# Antibody versus antitoxin YobK: following one design run

The target is the antitoxin YobK from Planctomycetia, in a sequence that may be one domain of the whole protein. The binder is an antibody Fv, a heavy chain (H:) paired with a light chain (L:). Both are numbered sequentially from their first residue, not by an antibody scheme.

Target: MHSHIDAFPDKQCGAGANDDDIASAETALGIQFPESYRSFLRKVGWGEFSYELLYGLGMDTPDPLGLVRNTLSERHEASPPLPLHFLPVMNDGAGNNYCLDTSRLVSGECPVVFWDHEQGNNQTPDVEAESFDLWLIELLEELLQG

Starting design: VH: EVQLQESGPSLVKPSQTLSLTCSVTGDSISRYSSSWIRKFPGNKLEYMGYIRVKGKTYYHPSLKSRISITRDTSKNQYYLQLNSVTTEDTATYYCARGRLEYWGQGTSVTVSS VL: DIVLTQSPATLSVTPGDSVSLSCRASQSVFLYLHWYQQKSHESPRLLIKYASILASGIPSRFSGSGSGTDFTLSINSVETEDFGMYFCQQSNRFYFTFGGGTKLEIK

Co-folded model of the target and the binder:
């Protein structure tokens, strides 16, 4: 994951989040973050890779990319409301979110799922990847081809 | 560079089906969402719908009964079909990619007897 | 549907002036508000994404601000190439909607 981030040419990233910022966000959201996402947050905090915007943490995070604000907005202002155990990490540009399903956290990792705003509260979200790092590697590789 | 180009009829009769093609060069449509937008006389823009990277489609509720968006990744093209058109469907039709960062030039369609 | 109301409908300025364009939403769109420019005989061009993030290749004289229901596009020192239509668009709630536009024209 880190080498793929470093090698990506058309990017803007943050300076990284410290462990206190990450712990405060976990407390505010009632979610335990998977280890690969904590590693992303520590390394860069947030990122724009080509035109894809990943939510994150850190003092330099642009307001639209704030992880906590976006998660709370999706829980309390969206229809259908985001489940409390989903952590949105990227909006798809059409009102849907790629989310970490923290209810399925096993050995410090959980799958990335796609939350579809048109499928209602009782949807069975598609699994996009088995972990955040695998998902991000695939995303960055696909963006490099475009 | 990425380019999108709409093609199709400029005149369609009421009750017929409007069929438009978006041809894409400089990138693969299999990697991005593909959208259709139209601009009515009087500068009103309407987002009609899109086809997602994995092929699922999303349509404006007012159009769901008569719209279809499809694609052919081997031709790098995607398509709009709008059934049972009326004069109210007269507009300039645009294809657009992803988060609407790239738009086609637009094609003017008149629905008239 | 979320109605986006843009004001003013027309704004006449001299090159070098600084201007602000308003977009108001009928209900909160949080930060999911985008701005487009459309010049005569051209297709729309993305200027600002997510209320305040400048799109790639857009000059720094453009900026955006706001959240919730009230949003502003600002142009610092308008250039002759900036004249045309400006649209806001929301992507937060079901089915994207666009504002009616603001025409920026030469005085």
């Amino acid at each position: 994951m880190h080498s793929h981030i470093d090698a990506f040419p058309d990017k803007q990233c943050g300076a990284g989040a410290n462990d206190d910022d990450i712990a405060s966000a976990e407390t505010a959201l009632g979610i335990q973050f998977p280890e690969s996402y904590r590693s992303f947050l520590r390394k860069v905090g947030w990122g724009e890779f080509s035109y894809e915007l990943l939510y994150g943490l850190g003092m330099d995070t642009p307001d639209p990319l704030g992880l906590v604000r976006n998660t709370l907005s999706e829980r309390h202002e969206a229809s259908p409301p985001l489940p409390l155990h989903f952590l949105p990490v990227m909006n798809d540009g059409a009102g849907n979110n790629y989310c970490l399903d923290t209810s399925r956290l096993v050995s410090g990792e959980c799958p990335v799922v796609f939350w579809d705003h048109e499928q209602g509260n009782n949807q069975t979200p598609d699994v996009e990847a088995e972990s955040f790092d695998l998902w991000l590697i695939e995303l960055l590789e696909e963006l490099l081809q475009g | 560079e990425v380019q999108l180009q709409e093609s199709g009829p400029s005149l369609v009769k009421p009750s017929q089906t409007l069929s438009l093609t978006c041809s894409v060069t400089g990138d693969s449509i299999s990697r991005y969402s593909s959208s259709w937008i139209r601009k009515f006389p009087g500068n009103k823009l309407e987002y009609m719908g899109y086809i997602r990277v994995k092929g699922k489609t999303y349509y404006h509720p007012s159009l769901k009964s008569r719209i279809s968006i499809t694609r052919d990744t081997s031709k790098n093209q995607y398509y709009l079909q709008l059934n049972s058109v009326t004069t109210e469907d007269t507009a300039t039709y645009y294809c657009a990619r992803g988060r609407l960062e790239y738009w086609g030039q637009g094609t003017s369609v008149t629905v008239s007897s | 549907d979320i109605v986006l109301t843009q004001s003013p409908a027309t704004l006449s300025v001299t090159p070098g002036d600084s201007v602000s364009l308003s977009c108001r939403a009928s209900q909160s769109v949080f930060l999911y508000l985008h701005w487009y420019q459309q010049k005569s005989h051209e297709s729309p061009r993305l200027l600002i994404k997510y209320a305040s993030i400048l799109a790639s290749g857009i000059p720094s004289r453009f900026s955006g601000s706001g959240s919730g229901t009230d949003f502003t596009l600002s142009i610092n020192s308008v250039e002759t190439e900036d004249f045309g239509m400006y649209f806001c668009q929301q992507s937060n709630r079901f089915y994207f909607t666009f504002g009616g536009g603001t025409k920026l024209e030469i005085k």

In the starting model, the heavy chain reaches acidic residues on the target. H:Arg99 forms a salt bridge with Glu52, H:Arg52 and H:Lys54 do so with Glu128, and H:Lys56 pairs with Asp116. H:Tyr50 settles against Ala94. The light chain covers a neighboring patch, where L:Leu31 and L:Tyr50 lie against Pro64 and L:Phe30 rests near Arg69, Asn70 and Ser73.

The structures and binding outcomes here are all computed predictions; nothing has been measured in a lab.

Each step modifies the best design so far, called the baseline.

## Step 1: H:52, H:56 and L:95

Will H:arginine 52 to leucine, H:lysine 56 to arginine and L:tyrosine 95 to proline together let the binder engage the target more strongly? No, the prediction is weaker binding, and the starting design stays as the baseline.

H:Arg52 had hydrogen-bonded to Tyr98, packed against Phe114 and paired with Glu128. H:Lys56 had its salt bridge to Asp116, and L:Tyr95 leaned on Glu118. The model does not place the three replacements reliably, so their new contacts can't be read and the blame can't be divided.

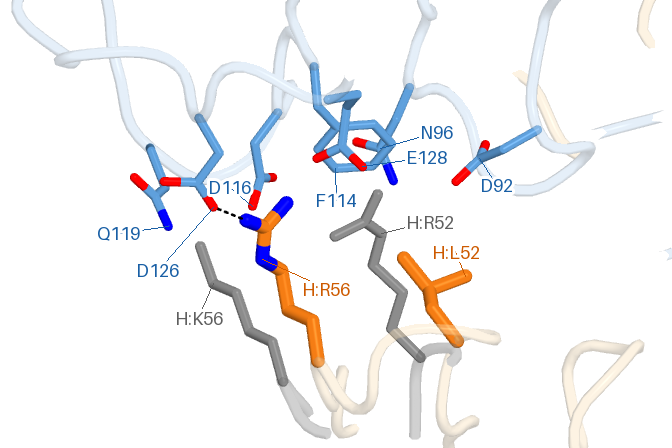
H:arginine 52 to leucine and H:lysine 56 to arginine, with old side chains gray, new ones orange and target residues including Phe114, Asp116 and Glu128 blue. Only one of the repeated predictions is pictured each time, with dashes for its possible hydrogen bonds; a bond that most other predictions lack is treated as absent in the text.

## Step 2: H:31

Does H:arginine 31 to lysine improve complementarity at the interface with the target? Yes, predicted binding improves, and lysine 31 joins the baseline.

This residue in the first heavy-chain loop sits by the end of the target chain. Arginine hydrogen-bonded to the backbone of Gln145 and packed on that residue. Lysine does both and also touches Gly146. The substitution keeps the positive charge, and the slightly wider contact may account for the gain.

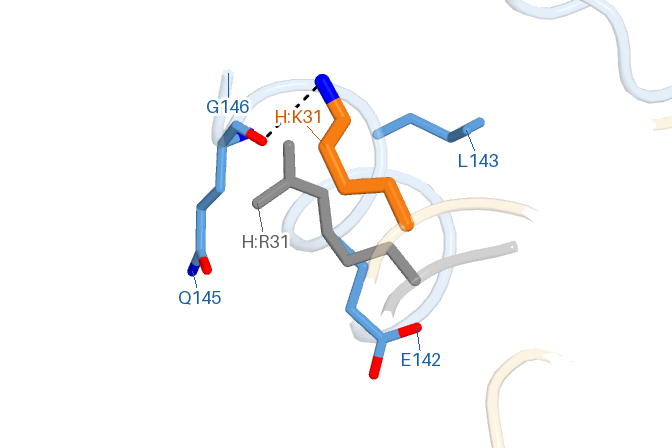
H:arginine 31 to lysine beside the target's Glu142, Leu143, Gln145 and Gly146.

## Step 3: H:58, H:98 and L:32

Do H:tyrosine 58 to phenylalanine, H:glycine 98 to histidine and L:tyrosine 32 to lysine compromise binding? They don't; together they are predicted to strengthen it, and all three carry forward.

H:Phe58 gives up a hydrogen bond to Asp116 but still packs on Asp116 and Glu118. H:His98 only grazes Asp92, where glycine had no steady contact. L:Tyr32 had hydrogen-bonded to Tyr55, Asn70 and Glu74; L:Lys32 has a salt bridge with Glu74 instead. Elsewhere, H:Tyr32 loses its packing on Tyr51. Lysine's charge suits Glu74 and may help, but the three substitutions were never separated.

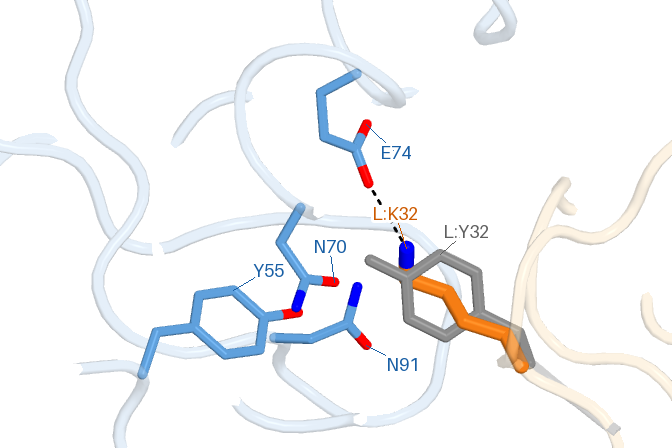
L:tyrosine 32 to lysine near the target's Tyr55, Asn70, Glu74 and Asn91.

## Step 4: L:96

Does L:phenylalanine 96 to proline leave the binder binding the target better or worse than the baseline? Better, by prediction, and proline 96 is kept.

In the third light-chain loop, phenylalanine packed on Gly93 and Ala94; proline touches only Ala94. The direct contact shrinks, so it doesn't explain the gain. Changes elsewhere may contribute: H:Lys31 now packs on Glu142, H:Phe58 reaches Phe114, and H:Tyr50 trades a hydrogen bond with Asn96 for one with Asp92.

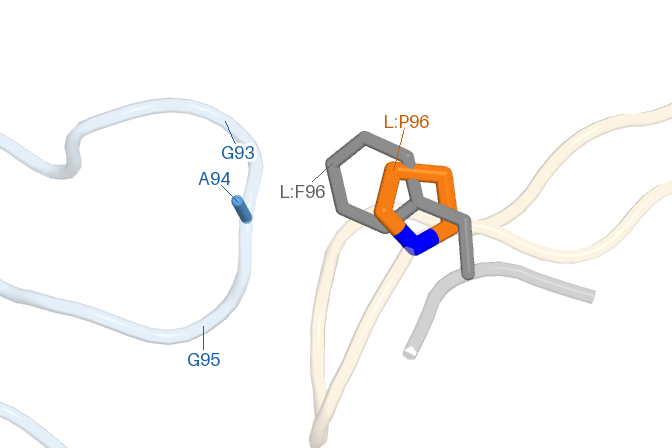
L:phenylalanine 96 to proline beside the target's Gly93, Ala94 and Gly95.

## Step 5: H:99

Will H:arginine 99 to histidine let the binder engage the target more strongly? No, less strongly according to the prediction, so arginine stays.

From the third heavy-chain loop, H:Arg99 forms a salt bridge with Glu52, hydrogen-bonds to Asn91 and its backbone, and packs on Glu52 and Asp92. Histidine packs on Tyr51 and Asp92 and keeps only a hydrogen bond to Glu52. H:Lys31 gains contacts with Leu143, but these evidently don't compensate. The likely cost is arginine's full charge opposite an acidic residue.

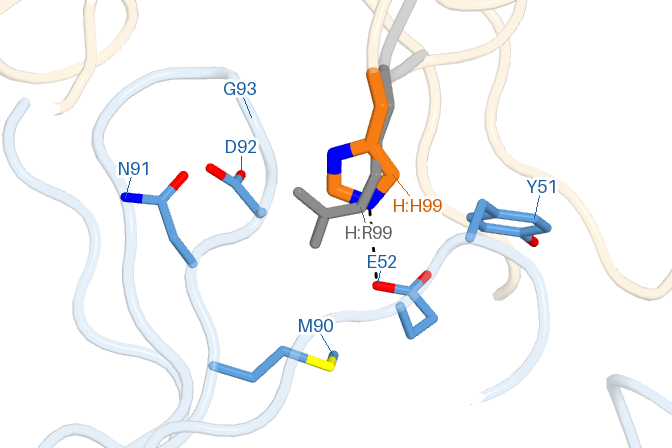
H:arginine 99 to histidine near the target's Tyr51, Glu52, Asn91 and Asp92.

## Step 6: H:58 and L:91

Do H:phenylalanine 58 to valine and L:serine 91 to glycine improve complementarity at the interface with the target? No, predicted binding worsens, and neither is carried forward.

H:Phe58 had packed on Phe114 and Asp116, while valine merely brushes Glu118. L:Ser91 had packed on Gly93; in its place, glycine makes a backbone-to-backbone hydrogen bond with Gly95. Salt bridges from H:Lys56 to Asp116 and from H:Lys64 to Glu118 also vanish. Valine's smaller, non-aromatic side chain plausibly covers Phe114 less well, though the pair was tested only together.

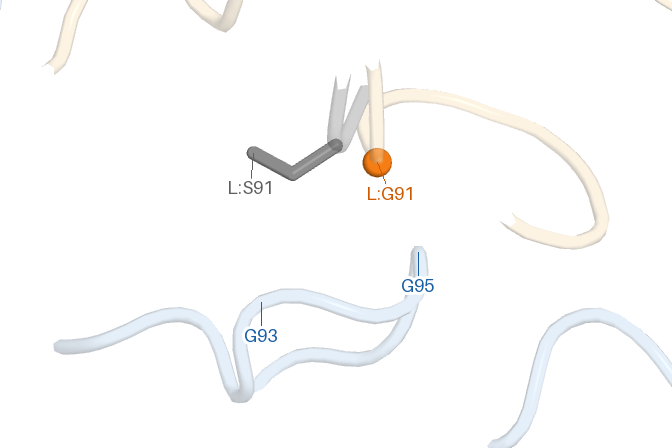
L:serine 91 to glycine beside the target's Gly93 and Gly95.

## Step 7: H:99

Does H:arginine 99 to glutamine compromise binding? Yes, it is predicted to, and the baseline is unchanged.

The starting contacts are again arginine's salt bridge with Glu52 and its hydrogen bonds at Asn91. Glutamine makes only glancing contact with Tyr51, Glu52 and Asn91. It is polar but uncharged, so it cannot replace the salt bridge, which probably matters here. L:Lys32 also loses its salt bridge to Glu74.

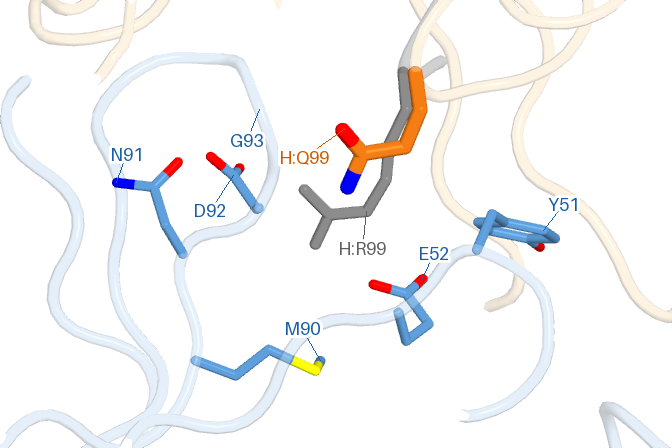
H:arginine 99 to glutamine near the target's Tyr51, Glu52, Asn91 and Asp92.

## Step 8: H:32, H:52 and H:56

Do H:tyrosine 32 to glycine, H:arginine 52 to leucine and H:lysine 56 to arginine leave the binder binding the target better or worse than the baseline? Worse, the model predicts, and all three are dropped.

H:Tyr32 had packed on Tyr51; glycine has no side chain to do so. H:Leu52 keeps the packing on Phe114 but loses the hydrogen bond to Tyr98 and the salt bridge to Glu128. H:Arg56, by contrast, pairs with both Asp116 and Asp126. The lost contacts at 32 and 52 may outweigh that gain, but the trio can't be untangled.

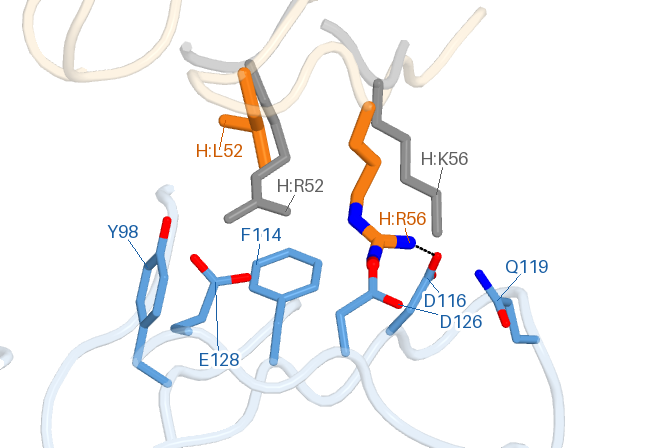
H:arginine 52 to leucine and H:lysine 56 to arginine near the target's Tyr98, Phe114, Asp116, Asp126 and Glu128.

## Step 9: H:54

Will H:lysine 54 to histidine let the binder engage the target more strongly? No, it is expected to bind less strongly, and lysine remains.

This residue in the second heavy-chain loop faces Glu128. Lysine forms a salt bridge there, while histidine scarcely reaches the same residue. Histidine is usually mostly neutral near physiological pH, so losing a dependable positive charge is a reasonable explanation.

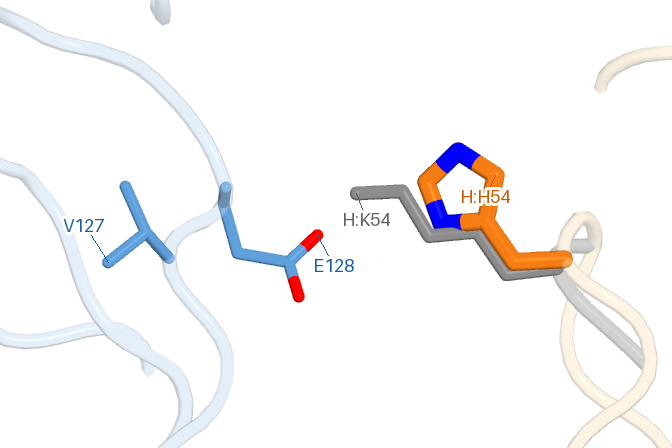
H:lysine 54 to histidine near the target's Val127 and Glu128.

## Step 10: H:52

Does H:arginine 52 to tyrosine improve complementarity at the interface with the target? No, predicted binding becomes far worse, and arginine is retained.

Arginine bonds to Tyr98, packs on Phe114 and pairs with Glu128. Tyrosine makes only passing contact with Tyr98 and Glu128. H:Phe58 also comes away from Phe114, and both H:Arg99 and L:Tyr50 lose hydrogen bonds to Asn91. Tyrosine can't supply the missing charge, which may be part of the large drop.

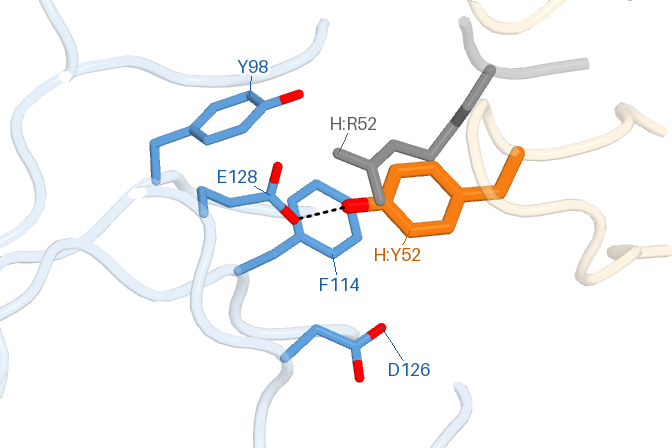
H:arginine 52 to tyrosine near the target's Tyr98, Phe114, Asp126 and Glu128.

## Step 11: H:97

Does H:arginine 97 to leucine compromise binding? Yes, predicted binding is compromised, and the baseline holds.

H:Arg97 hydrogen-bonds to Tyr51 and packs against it. Leucine makes no lasting contact with the target. H:Tyr50 and H:Arg52 gain polar contacts with Asn96 and Asp126, but H:Phe58 leaves Phe114 and Asp116. A nonpolar leucine cannot form the side-chain hydrogen bond, a likely contributor to the loss.

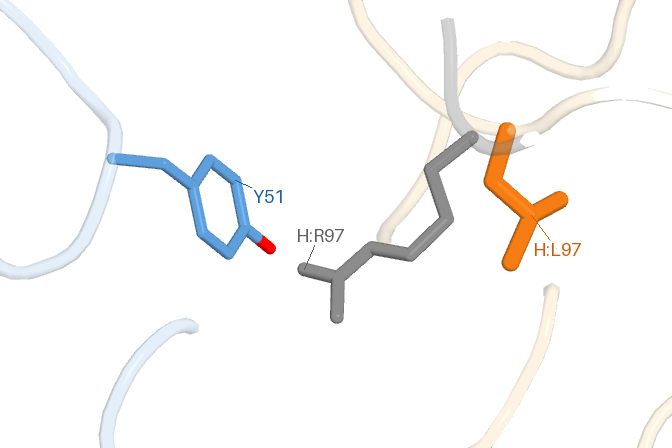
H:arginine 97 to leucine beside the target's Tyr51.

## Step 12: H:52 and L:50

Do H:arginine 52 to tyrosine and L:tyrosine 50 to aspartate leave the binder binding the target better or worse than the baseline? Worse, by prediction, and both are set aside.

This time H:Tyr52 packs on Phe114 and hydrogen-bonds to Glu128, but has no salt bridge. L:Tyr50 had packed on Leu53 and Pro64 and hydrogen-bonded to Asn91; aspartate retains only the packing on Pro64. A small, charged side chain seems a poor substitute for an aromatic one beside Leu53, though this pair doesn't isolate its effect.

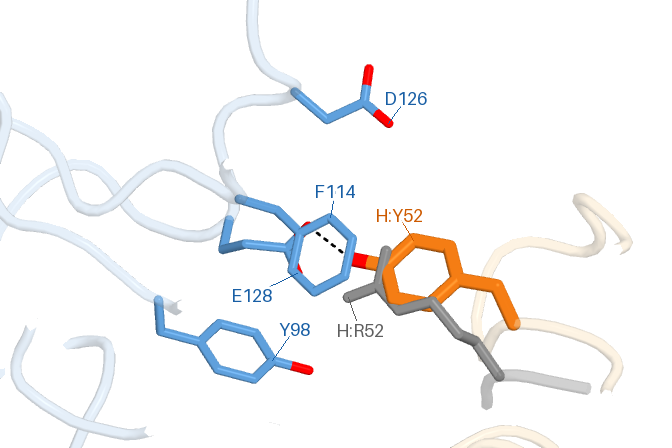
H:arginine 52 to tyrosine near the target's Tyr98, Phe114, Asp126 and Glu128.

## Step 13: H:50

Will H:tyrosine 50 to asparagine let the binder engage the target more strongly? No, far less strongly in the prediction, so tyrosine stays.

H:Tyr50 hydrogen-bonds to Asp92 and packs on Ala94. Asparagine holds on to neither. The salt bridge from H:Lys56 to Asp116 and the packing of H:Phe58 on Phe114 disappear too. Asparagine is smaller and lacks an aromatic ring, which probably leaves Ala94 poorly covered.

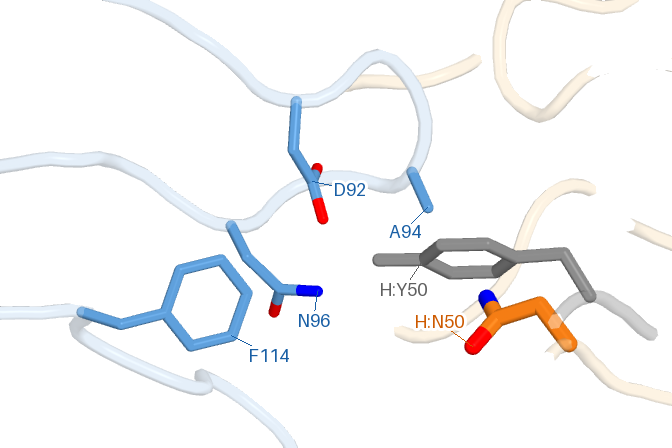
H:tyrosine 50 to asparagine near the target's Asp92, Ala94, Asn96 and Phe114.

## Step 14: H:52 and L:52

Do H:arginine 52 to leucine and L:serine 52 to isoleucine improve complementarity at the interface with the target? Yes, predicted binding improves, and both enter the baseline.

H:Leu52 still packs on Phe114 but sacrifices the contacts with Tyr98 and Glu128. L:Ser52 had hardly met Pro64, whereas isoleucine packs on it. H:Tyr50 also gains a hydrogen bond to Asn96. Nonpolar contact with Pro64 may help offset the polar losses, but neither substitution was tested alone.

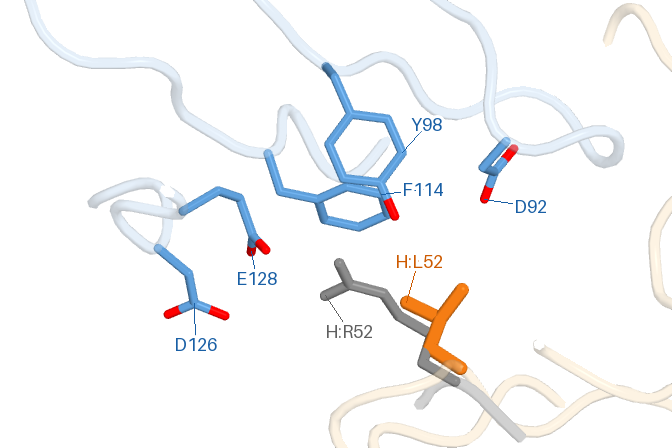
H:arginine 52 to leucine near the target's Asp92, Tyr98, Phe114, Asp126 and Glu128.

## Step 15: H:99

Does H:arginine 99 to histidine compromise binding in this updated baseline? Yes, severely, according to the prediction, and arginine is kept.

Arginine packs on Tyr51, pairs with Glu52 and hydrogen-bonds to Asn91 and its backbone. Histidine keeps none of these, forming just one hydrogen bond to the backbone of Tyr51. L:Tyr50 loses its bond to Asn91 as well. The missing salt bridge is again a plausible cause.

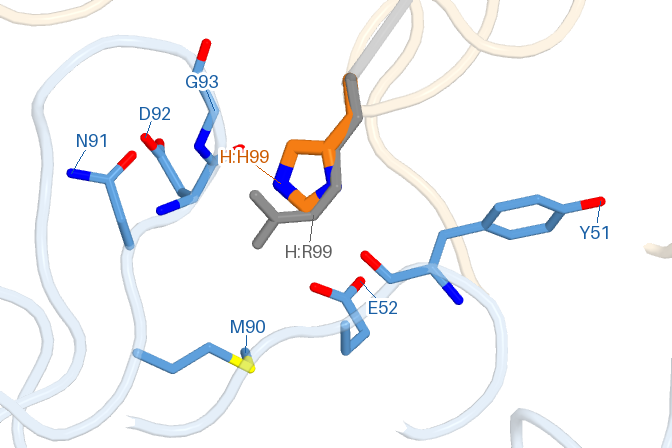
H:arginine 99 to histidine near the target's Tyr51, Glu52, Asn91 and Asp92.

## The final design

The best design is the baseline from step 14, predicted to bind far better than the start. It carries lysine 31, leucine 52, phenylalanine 58 and histidine 98 in the heavy chain, and lysine 32, isoleucine 52 and proline 96 in the light chain.

Final design: VH: EVQLQESGPSLVKPSQTLSLTCSVTGDSISKYSSSWIRKFPGNKLEYMGYILVKGKTFYHPSLKSRISITRDTSKNQYYLQLNSVTTEDTATYYCARHRLEYWGQGTSVTVSS VL: DIVLTQSPATLSVTPGDSVSLSCRASQSVFLKLHWYQQKSHESPRLLIKYAIILASGIPSRFSGSGSGTDFTLSINSVETEDFGMYFCQQSNRFYPTFGGGTKLEIK

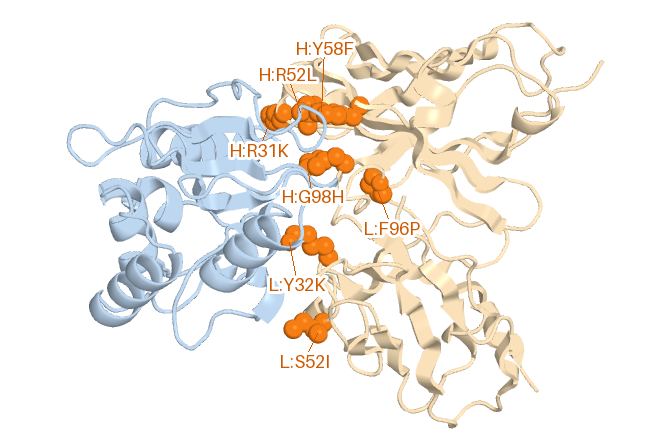
The whole final complex, with the target pale blue, the binder pale orange and the side chains that differ from the start shown as orange spheres.

## What this target wants from a binder

The predictions most clearly favor arginine at H:99, facing Glu52 and Asn91: histidine lost twice and glutamine once. They also favor lysine at H:54 for Glu128, and tyrosine at H:50 for Ala94 and its polar neighbors. Arginine is preferred to leucine at H:97, even though its contact with Tyr51 is absent from the final model.

Lysine at H:31 suits the end of the target chain, and proline at L:96 is favored beside Ala94. Each improved the prediction on its own.

Other lessons are less certain. An aromatic residue at H:58 looks useful near Phe114, and isoleucine at L:52 fits Pro64. Position H:52 depends on context: tyrosine lost both times, while leucine lost in two combinations and succeeded in one. Lysine at L:32 arrived in a successful group, but in the final model it hydrogen-bonds to Asn70 rather than pairing with Glu74.

What to avoid, on this evidence, is removing the positive charge opposite Glu52 or Glu128 at H:99 and H:54, or trading the tyrosine at H:50 for a small polar residue.